# Reading a nanobody's interface with a YopX domain protein

The surface this nanobody covers combines strand, loop and helix on a YopX protein domain-containing protein from Gammaproteobacteria. It offers aromatic and aliphatic side chains, charged groups and exposed backbone.

Target sequence: MQYQLNYENEIRFGPAYYSLEIEGKKVPNFFYGFSRSELLNGRYLVIEEWLTTDYKKGPITRVAIFDLENKLVSRLKVVEKGFVGSFKLNNNIFSYHKNYLAKGKVVESELEWDSIKEWSSIYS

Starting nanobody: QVQLQESGGGLVQPGGSLRLSCAASGDISNIVEYGWYRQSPGKQRELVATIYSNGGTYHVYSVKGRFTISRENAKNAWYLQMNSLKPEDTGVYYCHAVSKSVSESWGQGTQVTVSS

A model of the two together, with the target as the first chain:
């Protein structure tokens, strides 16, 4: 299963953002940050999904988990005015960081991987 | 391909200053993120600062106000000015670049030691 990130642009005074293709088809509606991981032998792409590129609102991001084998996606809670990254999976514990740049604060979050039960088609 | 080489590391007393330089060569026209990371003994490599091609910067909290990342617009180089150095800043410092094709490049590292 293949995916590709394509550079789109940079937010004002901030990081670049990318479009995502899975098997040559653009994932619609959202853009993606650099923060990504492949998990469980490359089956899952875990990536920072951007809900907006409007820097006036600040970053609005979330963790998106793509099951590349089944072409499904699960999306975790929205992070207001922050970025997500540092994705890890150890012993069924999925962890990541929420980086609230305006506050200079990093928060570690964890959940059980098996608790991720809401999956939808990537293209719906 | 992008090749990166650090310079400017060394031994310095607490409260001292160092300036790290990263020289880039090769296919450099597509770099969008320019960074510095460090790795202390027994710890994971951690981000220190990033400068973006549009001039924006980010510094981690532990170095904010003491370290400044900069880049010269027409040059293939970026810098980390490190002031008020502390023993906990000791480590190997790596420069880092991310291209538009989402490829990463790393330098070989330069040692910074802060000790009396």
């Amino acid at each position: 299963m293949q995916y590709q990130l394509n550079y789109e642009n940079e937010i004002r005074f901030g990081p670049a953002y990318y479009s995502l293709e899975i098997e040559g088809k653009k994932v619609p509606n959202f853009f993606y940050g650099f923060s990504r991981s492949e998990l469980l032998n490359g089956r899952y792409l875990v990536i920072e999904e951007w809900l907006t590129t409007d820097y006036k609102k600040g970053p609005i991001t979330r963790v998106a988990i793509f099951d590349l084998e089944n072409k499904l996606v699960s999306r975790l809670k929205v992070v207001e005015k922050g970025f997500v990254g540092s994705f890890k999976l150890n012993n069924n514990i999925f962890s990541y960081h929420k980086n609230y740049l305006a506050k200079g604060k990093v928060v570690e979050s964890e959940l059980e991987w098996d608790s991720i039960k809401e999956w939808s088609s990537i293209y719906s | 391909q992008v090749q990166l080489q650090e310079s400017g590391g060394g031994l310095v007393q607490p409260g001292g200053s160092l300036r790290l330089s990263c020289a880039a060569s090769g296919d450099i026209s597509n770099i969008v993120e320019y960074g510095w990371y460090r790795q202390s003994p027994g710890k994971q490599r951690e981000l220190v600062a990033t400068i973006y091609s549009n001039g924006g910067t980010y510094h981690v909290y532990s170095v904010k106000g003491r370290f400044t990342i900069s880049r010269e617009n027409a040059k293939n180089a970026w810098y980390l000015q490190m002031n008020s150095l502390k023993p906990e800043d000791t480590g190997v410092y790596y420069c880092h670049a991310v291209s538009k094709s989402v490829s990463e490049s790393w330098g070989q590292g330069t040692q910074v030691t802060v000790s009396s």

Numbering runs sequentially along each chain, with no antibody scheme. All structures and outcomes here are predicted by computer, and none is measured. Each variant is compared with the parent, the best design up to that point.

## CDR1 and CDR3 at the target's strands

Q: The nanobody's V32 rests against target Y7, and its V102 against target L5, Y18 and F34. What do V32A and V102D do together?

A: Computed binding goes down sharply, and the variant cannot be placed reliably on the target. Alanine offers less nonpolar surface and aspartate brings charge to a hydrophobic patch, so either could be responsible.

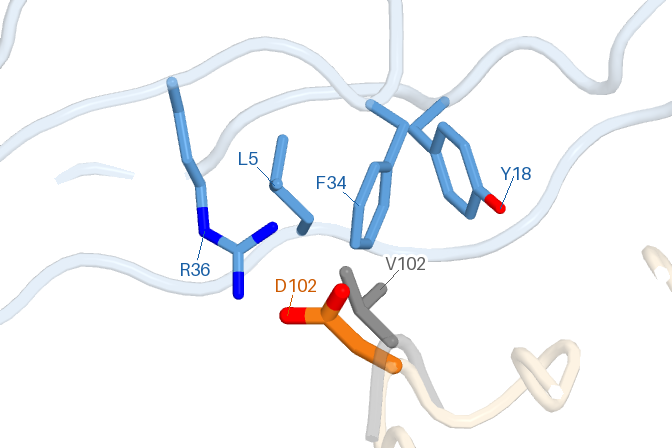
V102D overlaid on the parent's pose near target L5, Y18, F34 and R36, with the old side chain gray, the new one orange and target residues blue. Throughout, dashed lines are the polar contacts of just the one model drawn; the discussion ignores those that don't recur across predictions.

Q: In CDR3, K100 lies along target Y7 and E104 along target F34. Does the more hydrophobic pair K100L and E104I help?

A: The predicted loss is large, with no dependable structure of the complex. Lysine and glutamate can lay their carbon stems on a ring while keeping their charges in water, which branched nonpolar replacements may imitate poorly.

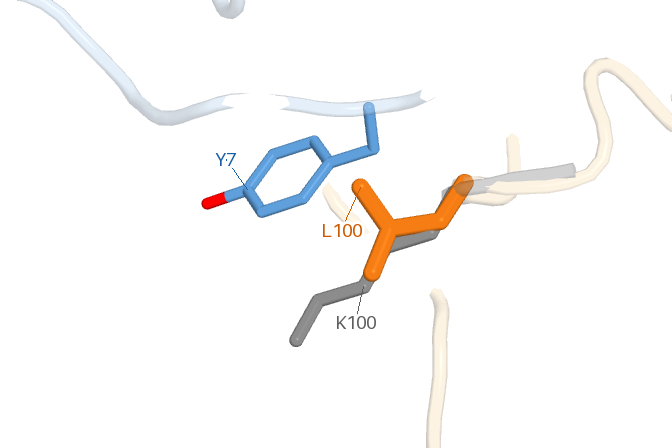
K100L overlaid on the parent's pose beside target Y7.

## CDR2 and its neighbours along the target's loop

Q: The nanobody's Y52 covers target G14 and P15, while its V98 meets target F34. What follows from Y52K with V98S?

A: Computed binding falls steeply, and the binding arrangement is uncertain. Glycine and proline make a good seat for a flat ring, and phenylalanine suits a nonpolar partner, so both contacts plausibly suffer.

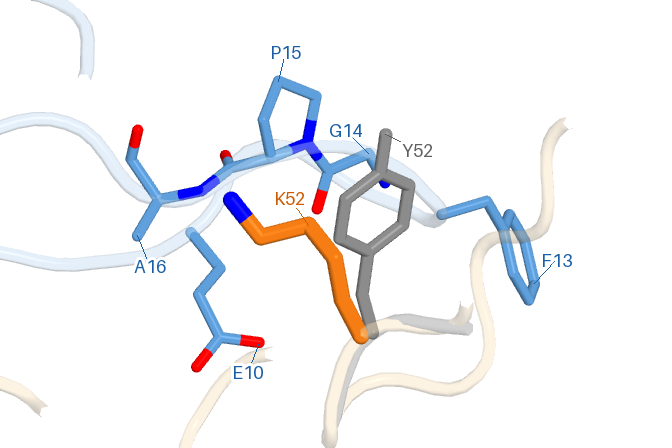
Y52K overlaid on the parent's pose near target E10, F13, G14, P15 and A16.

Q: The next variant replaces that same tyrosine and CDR2's Y58, which touches target L101. How do Y52Q and Y58L fare?

A: They bring a predicted loss, and the model settles on no trustworthy placement. Removing both rings may cost contact area, though their shares cannot be separated.

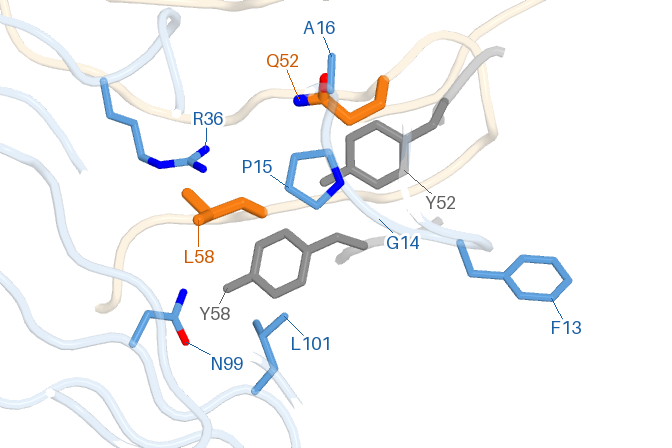
Y52Q and Y58L with target G14, P15 and L101 among the surrounding residues.

Q: CDR1's E33 only grazes target A16, Y18 and F34. What happens when E33M accompanies K100L, at the lysine beside target Y7?

A: Computed binding again goes far down, leaving the pose unresolved. K100L has now appeared in two heavy predicted losses, which casts suspicion on it, but it has never been tried alone.

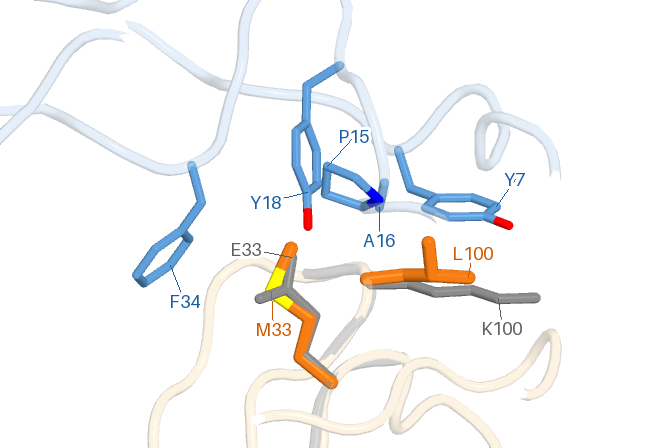
E33M and K100L overlaid on the parent's pose near target Y7, P15, A16, Y18 and F34.

Q: The nanobody's N54 hydrogen-bonds to target E10 and the backbone of I11 and G14, and leans on F13, which its G56 just brushes. What is the effect of N54D with G56N?

A: A large predicted loss results, without a credible docked structure. Aspartate lacks asparagine's side-chain hydrogen-bond donor and could repel target E10. Replacing glycine may also strain the CDR2 turn.

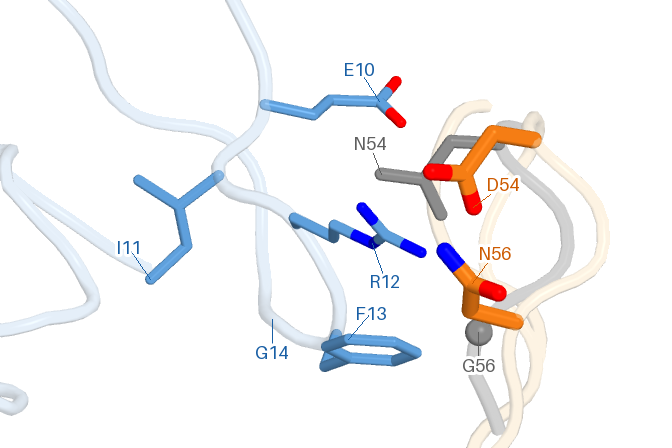
N54D and G56N beside target E10, I11, R12, F13 and G14.

Q: CDR2's S53 hydrogen-bonds to target E10, next to Y52 on target G14 and P15. Where do Y52N and S53M leave the design?

A: Computed binding is about level, and the parent stays. N52 touches target E10 and hydrogen-bonds to it and to the G14 backbone, while M53 reaches target Y7. The nanobody's L47 and Y58 pick up target S35 and F83, respectively. However, N54 loses its backbone's bond to target E10 and its bond to the target I11 backbone. New contacts seem to offset old ones, so a ring at 52 is not indispensable.

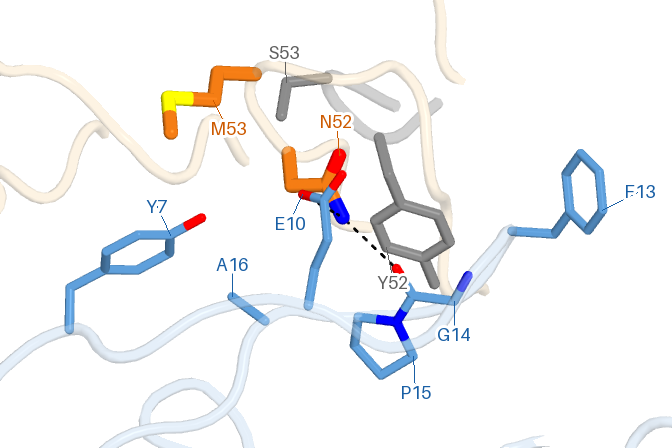
Y52N and S53M near target Y7, E10, G14 and P15.

Q: Suppose tyrosine replaces both S53, the partner of target E10, and K100, the neighbour of target Y7. What do S53Y and K100Y yield?

A: Computed binding drops a long way, and no firm pose emerges. Two bulky rings may crowd this part of the target, and the lysine's charge is gone too.

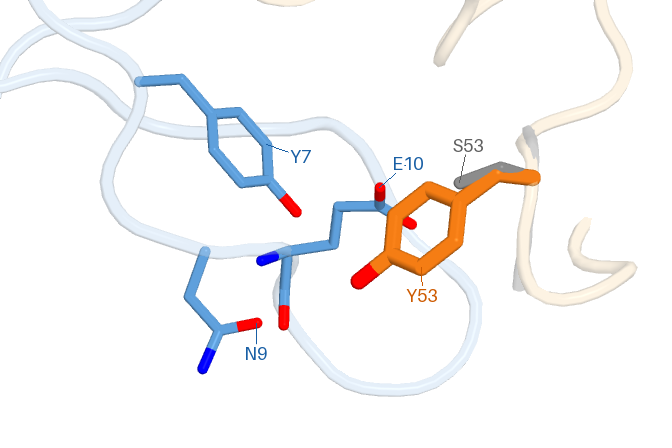
S53Y overlaid on the parent's pose near target Y7, N9 and E10.

Q: Y52T and Y58N put small polar residues where CDR2's rings meet target G14, P15 and L101. What is the result?

A: Computed binding goes down, with the placement left in doubt. As with Y52Q and Y58L, lost ring surface is a reasonable explanation.

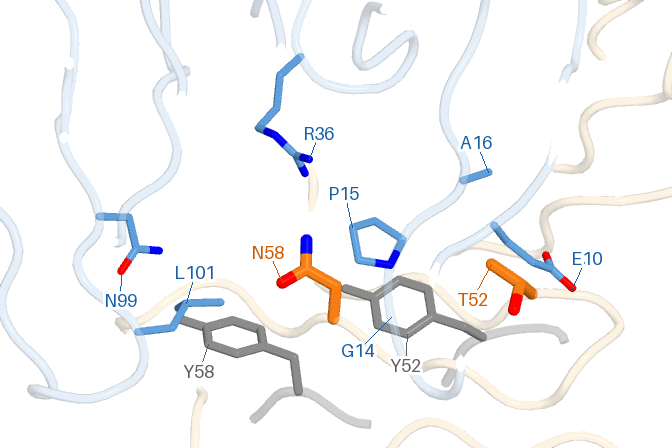
Y52T and Y58N with target G14, P15 and L101 among the surrounding residues.

## CDR3 and CDR2 on either side of target P15

Q: In CDR3, S99 has no lasting target contact, and V102 sits against target L5, Y18 and F34. What comes of S99R with V102P?

A: This is a predicted gain, and the variant becomes the parent. P102 keeps the valine's partners, while R99 only skims target Y18. The nanobody's V32 moves from target Y7 to A16, its Y61 meets target G104, and N54 loses its backbone's bond to target E10. Proline may stiffen CDR3 while remaining compact and nonpolar, although arginine could also contribute.

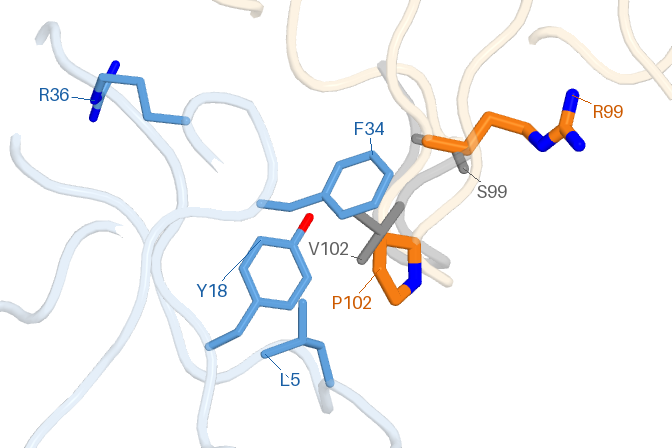
V102P and S99R near target L5, Y18, F34 and R36.

Q: The new parent has Y52 over target G14 and P15, and P102 against target L5, Y18 and F34. How does it take Y52F with P102H?

A: The predicted loss is large, and the nanobody shifts on the target. F52 keeps the tyrosine's partners and adds target F34, but H102 and V98 both lose that residue. The larger, more polar histidine may unseat CDR3, though the missing hydroxyl at 52 could matter too.

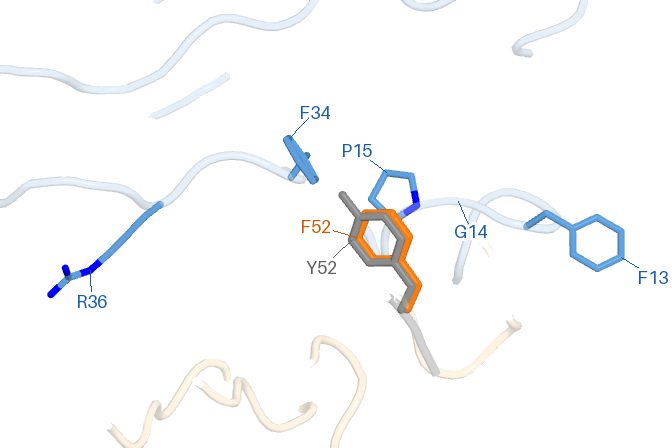
Y52F near target F13, G14, P15, F34 and R36.

Q: CDR3's K100 still flanks target Y7, and S101 makes glancing contact with target L5. What about K100W with S101Y?

A: Computed binding goes down heavily, and the complex has no reliable arrangement. Adjacent large rings may not fit. Every replacement of K100 also removes a positive charge near target E10, which is a possible common cause.

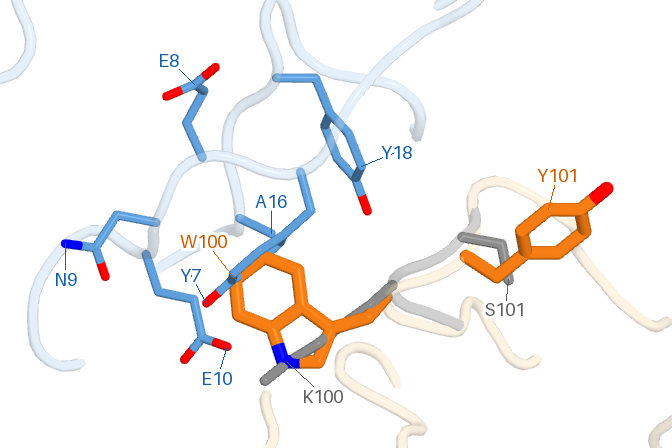
K100W and S101Y overlaid on the parent's pose near target Y7, E10 and Y18.

Q: Y52R and N54K bring positive charge to CDR2, replacing the ring on target G14 and P15 and the amide bonded to target E10, I11 and G14. Does computed binding rise?

A: No, it falls sharply. R52 retains the tyrosine's partners, but K54 merely rests against target E10, without the asparagine's hydrogen bonds or its contact with F13. The nanobody's V32 gains contact with target E10, while its Y58 loses a hydrogen bond to target N99. Opposite charge apparently cannot replace a short amide fitted to the loop's backbone.

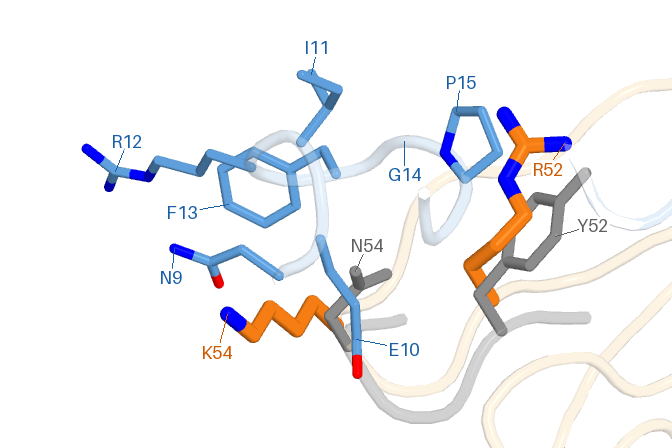
N54K and Y52R along the target segment from N9 to P15.

## The rim and centre of the CDR contacts

Q: The nanobody's Y34, in CDR1, makes no persistent target contact, and its S53 now only brushes target E10. What do Y34V and S53T change?

A: Computed binding goes up, and both substitutions pass into the parent. Neither new side chain holds a steady target contact. Instead, the nanobody's N54 and Y58 gain hydrogen bonds to the target F13 backbone, and Y58 reaches target A102. Y58 gives up its bond to target N99, and Y61 no longer nestles against target G104. The effect looks indirect, perhaps a resettling of CDR2, and cannot be assigned to either substitution.

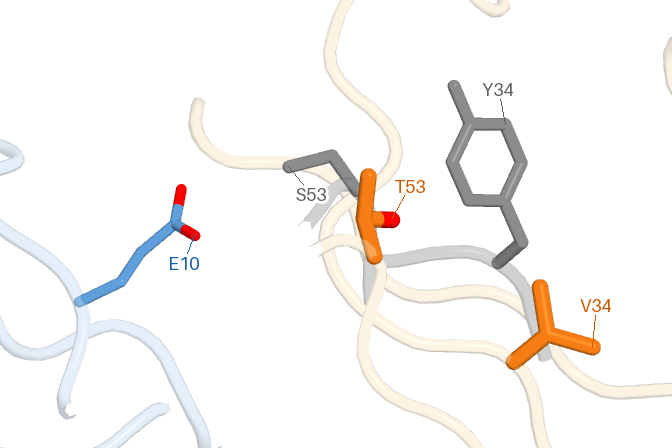
S53T and Y34V, shown with target E10.

Q: Y52V shrinks the side chain on target G14 and P15, while P102F enlarges the one on target L5, Y18 and F34. How does this trade work out?

A: It gives a large predicted loss and no convincing pose. Valine may cover too little, and phenylalanine may be too big for a site that accepts valine and proline.

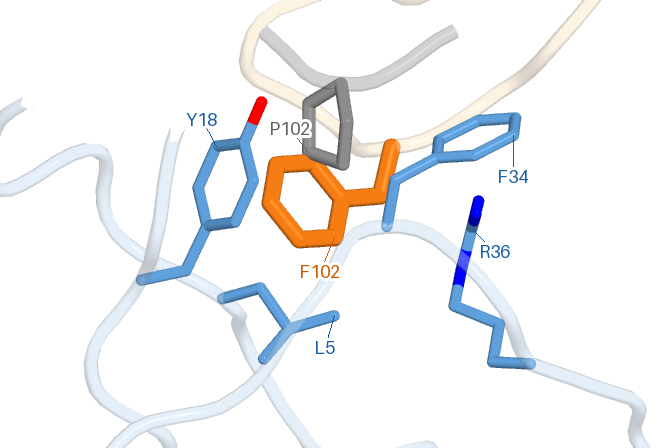
P102F near target L5, Y18, F34 and R36.

Q: CDR2's N54 now hydrogen-bonds to target E10 and the backbone of I11, F13 and G14, while CDR3's S103 lightly touches target F34. What follows from N54M with S103F?

A: Computed binding goes down steeply, and the pose moves. M54 keeps only nonpolar contact with target F13, and F103 still just grazes target F34. The nanobody's Y58 trades target F13 and A102 for a bond to N99, and its Y61 loses a backbone bond with target G104. New contacts from its E33 to target S35 and its Q44 to target K88 do not compensate. Methionine's inability to reproduce the amide's hydrogen bonds is the likeliest cause.

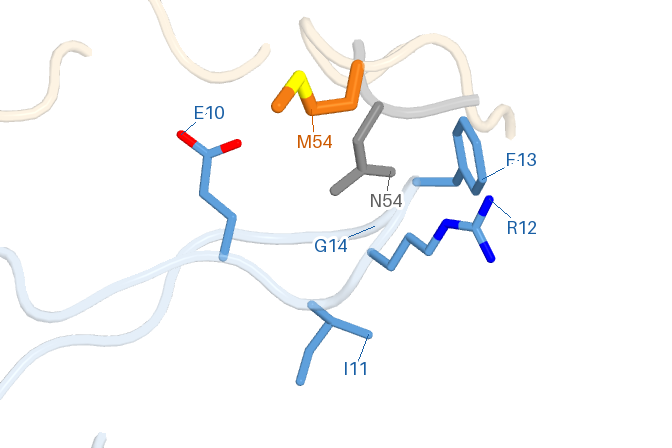
N54M beside target E10, I11, R12, F13 and G14.

Q: The nanobody's E33 and S103 make only faint contact, with target P15 and F34 respectively. Can E33F and S103I make more of these positions?

A: The predicted loss is large, with no secure placement. Such light original contacts do not explain it, though crowding or altered loop shape might.

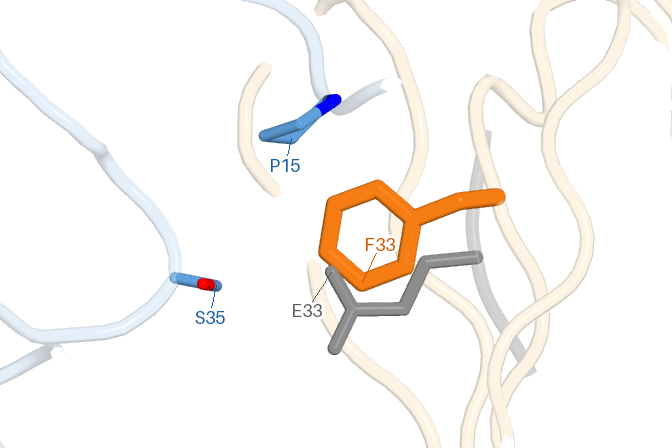
E33F near target P15 and S35.

Q: What happens with Y52I, at the ring over target G14 and P15, and P102S, at the proline against target L5, Y18 and F34?

A: Computed binding falls far below the parent's, and the pose is indeterminate. Serine gives up proline's rigidity and nonpolar surface, while isoleucine may match the flat seat poorly.

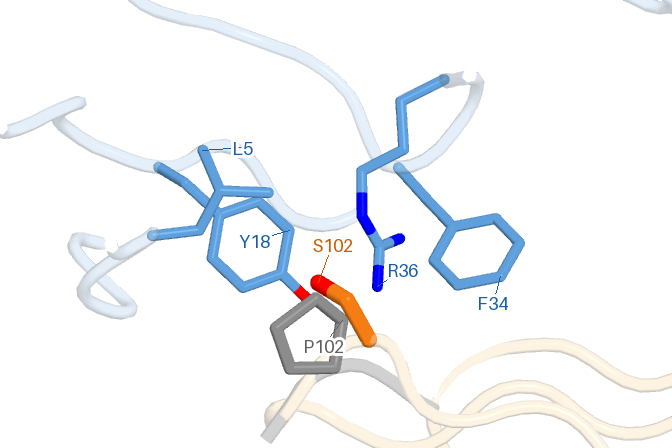
P102S overlaid on the parent's pose near target L5, Y18, F34 and R36.

## The whole interface

The best design carries Y34V, S53T, S99R and V102P. Its computed binding is far above the starting nanobody's, and its interface is predicted with confidence.

Final nanobody: QVQLQESGGGLVQPGGSLRLSCAASGDISNIVEVGWYRQSPGKQRELVATIYTNGGTYHVYSVKGRFTISRENAKNAWYLQMNSLKPEDTGVYYCHAVRKSPSESWGQGTQVTVSS

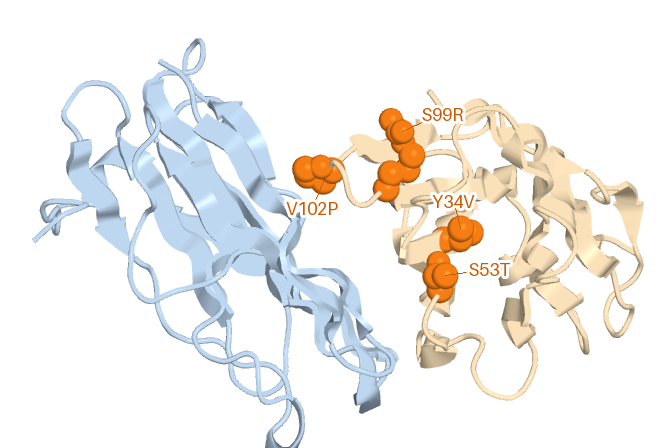
The final complex, with the target pale blue, the nanobody pale orange and side chains that differ from the start as orange spheres.

Substitutions always come in pairs here, so preferences at single positions are inferences. In CDR2, the predictions favor asparagine at 54, a short, neutral amide that bonds to target E10 and the backbone of I11, F13 and G14. They favor tyrosine at 52, over target G14 and P15, although asparagine there holds level alongside S53M. Tyrosine also suits 58, where it touches target L101 and A102 and bonds to the F13 backbone. Nearby, framework Y61 makes a backbone hydrogen bond with target G104.

In CDR3, the predictions favor a compact nonpolar residue at 102 against target L5, Y18 and F34, with proline in the best design. V98 and E104 add to the cover on target F34. Lysine suits 100, where it lies along target Y7, forms a salt bridge with E10 and bonds to Y18 through its own backbone.

The predictions argue against charged or long side chains at nanobody position 54, polar or bulky ones at 102, and leucine or aromatics at 100. They also discourage removing both CDR2 tyrosine rings at 52 and 58, or adding hydrophobic bulk at 33, 101 and 103. Both predicted gains preserve the main contacts and involve positions with little or no direct hold on the target.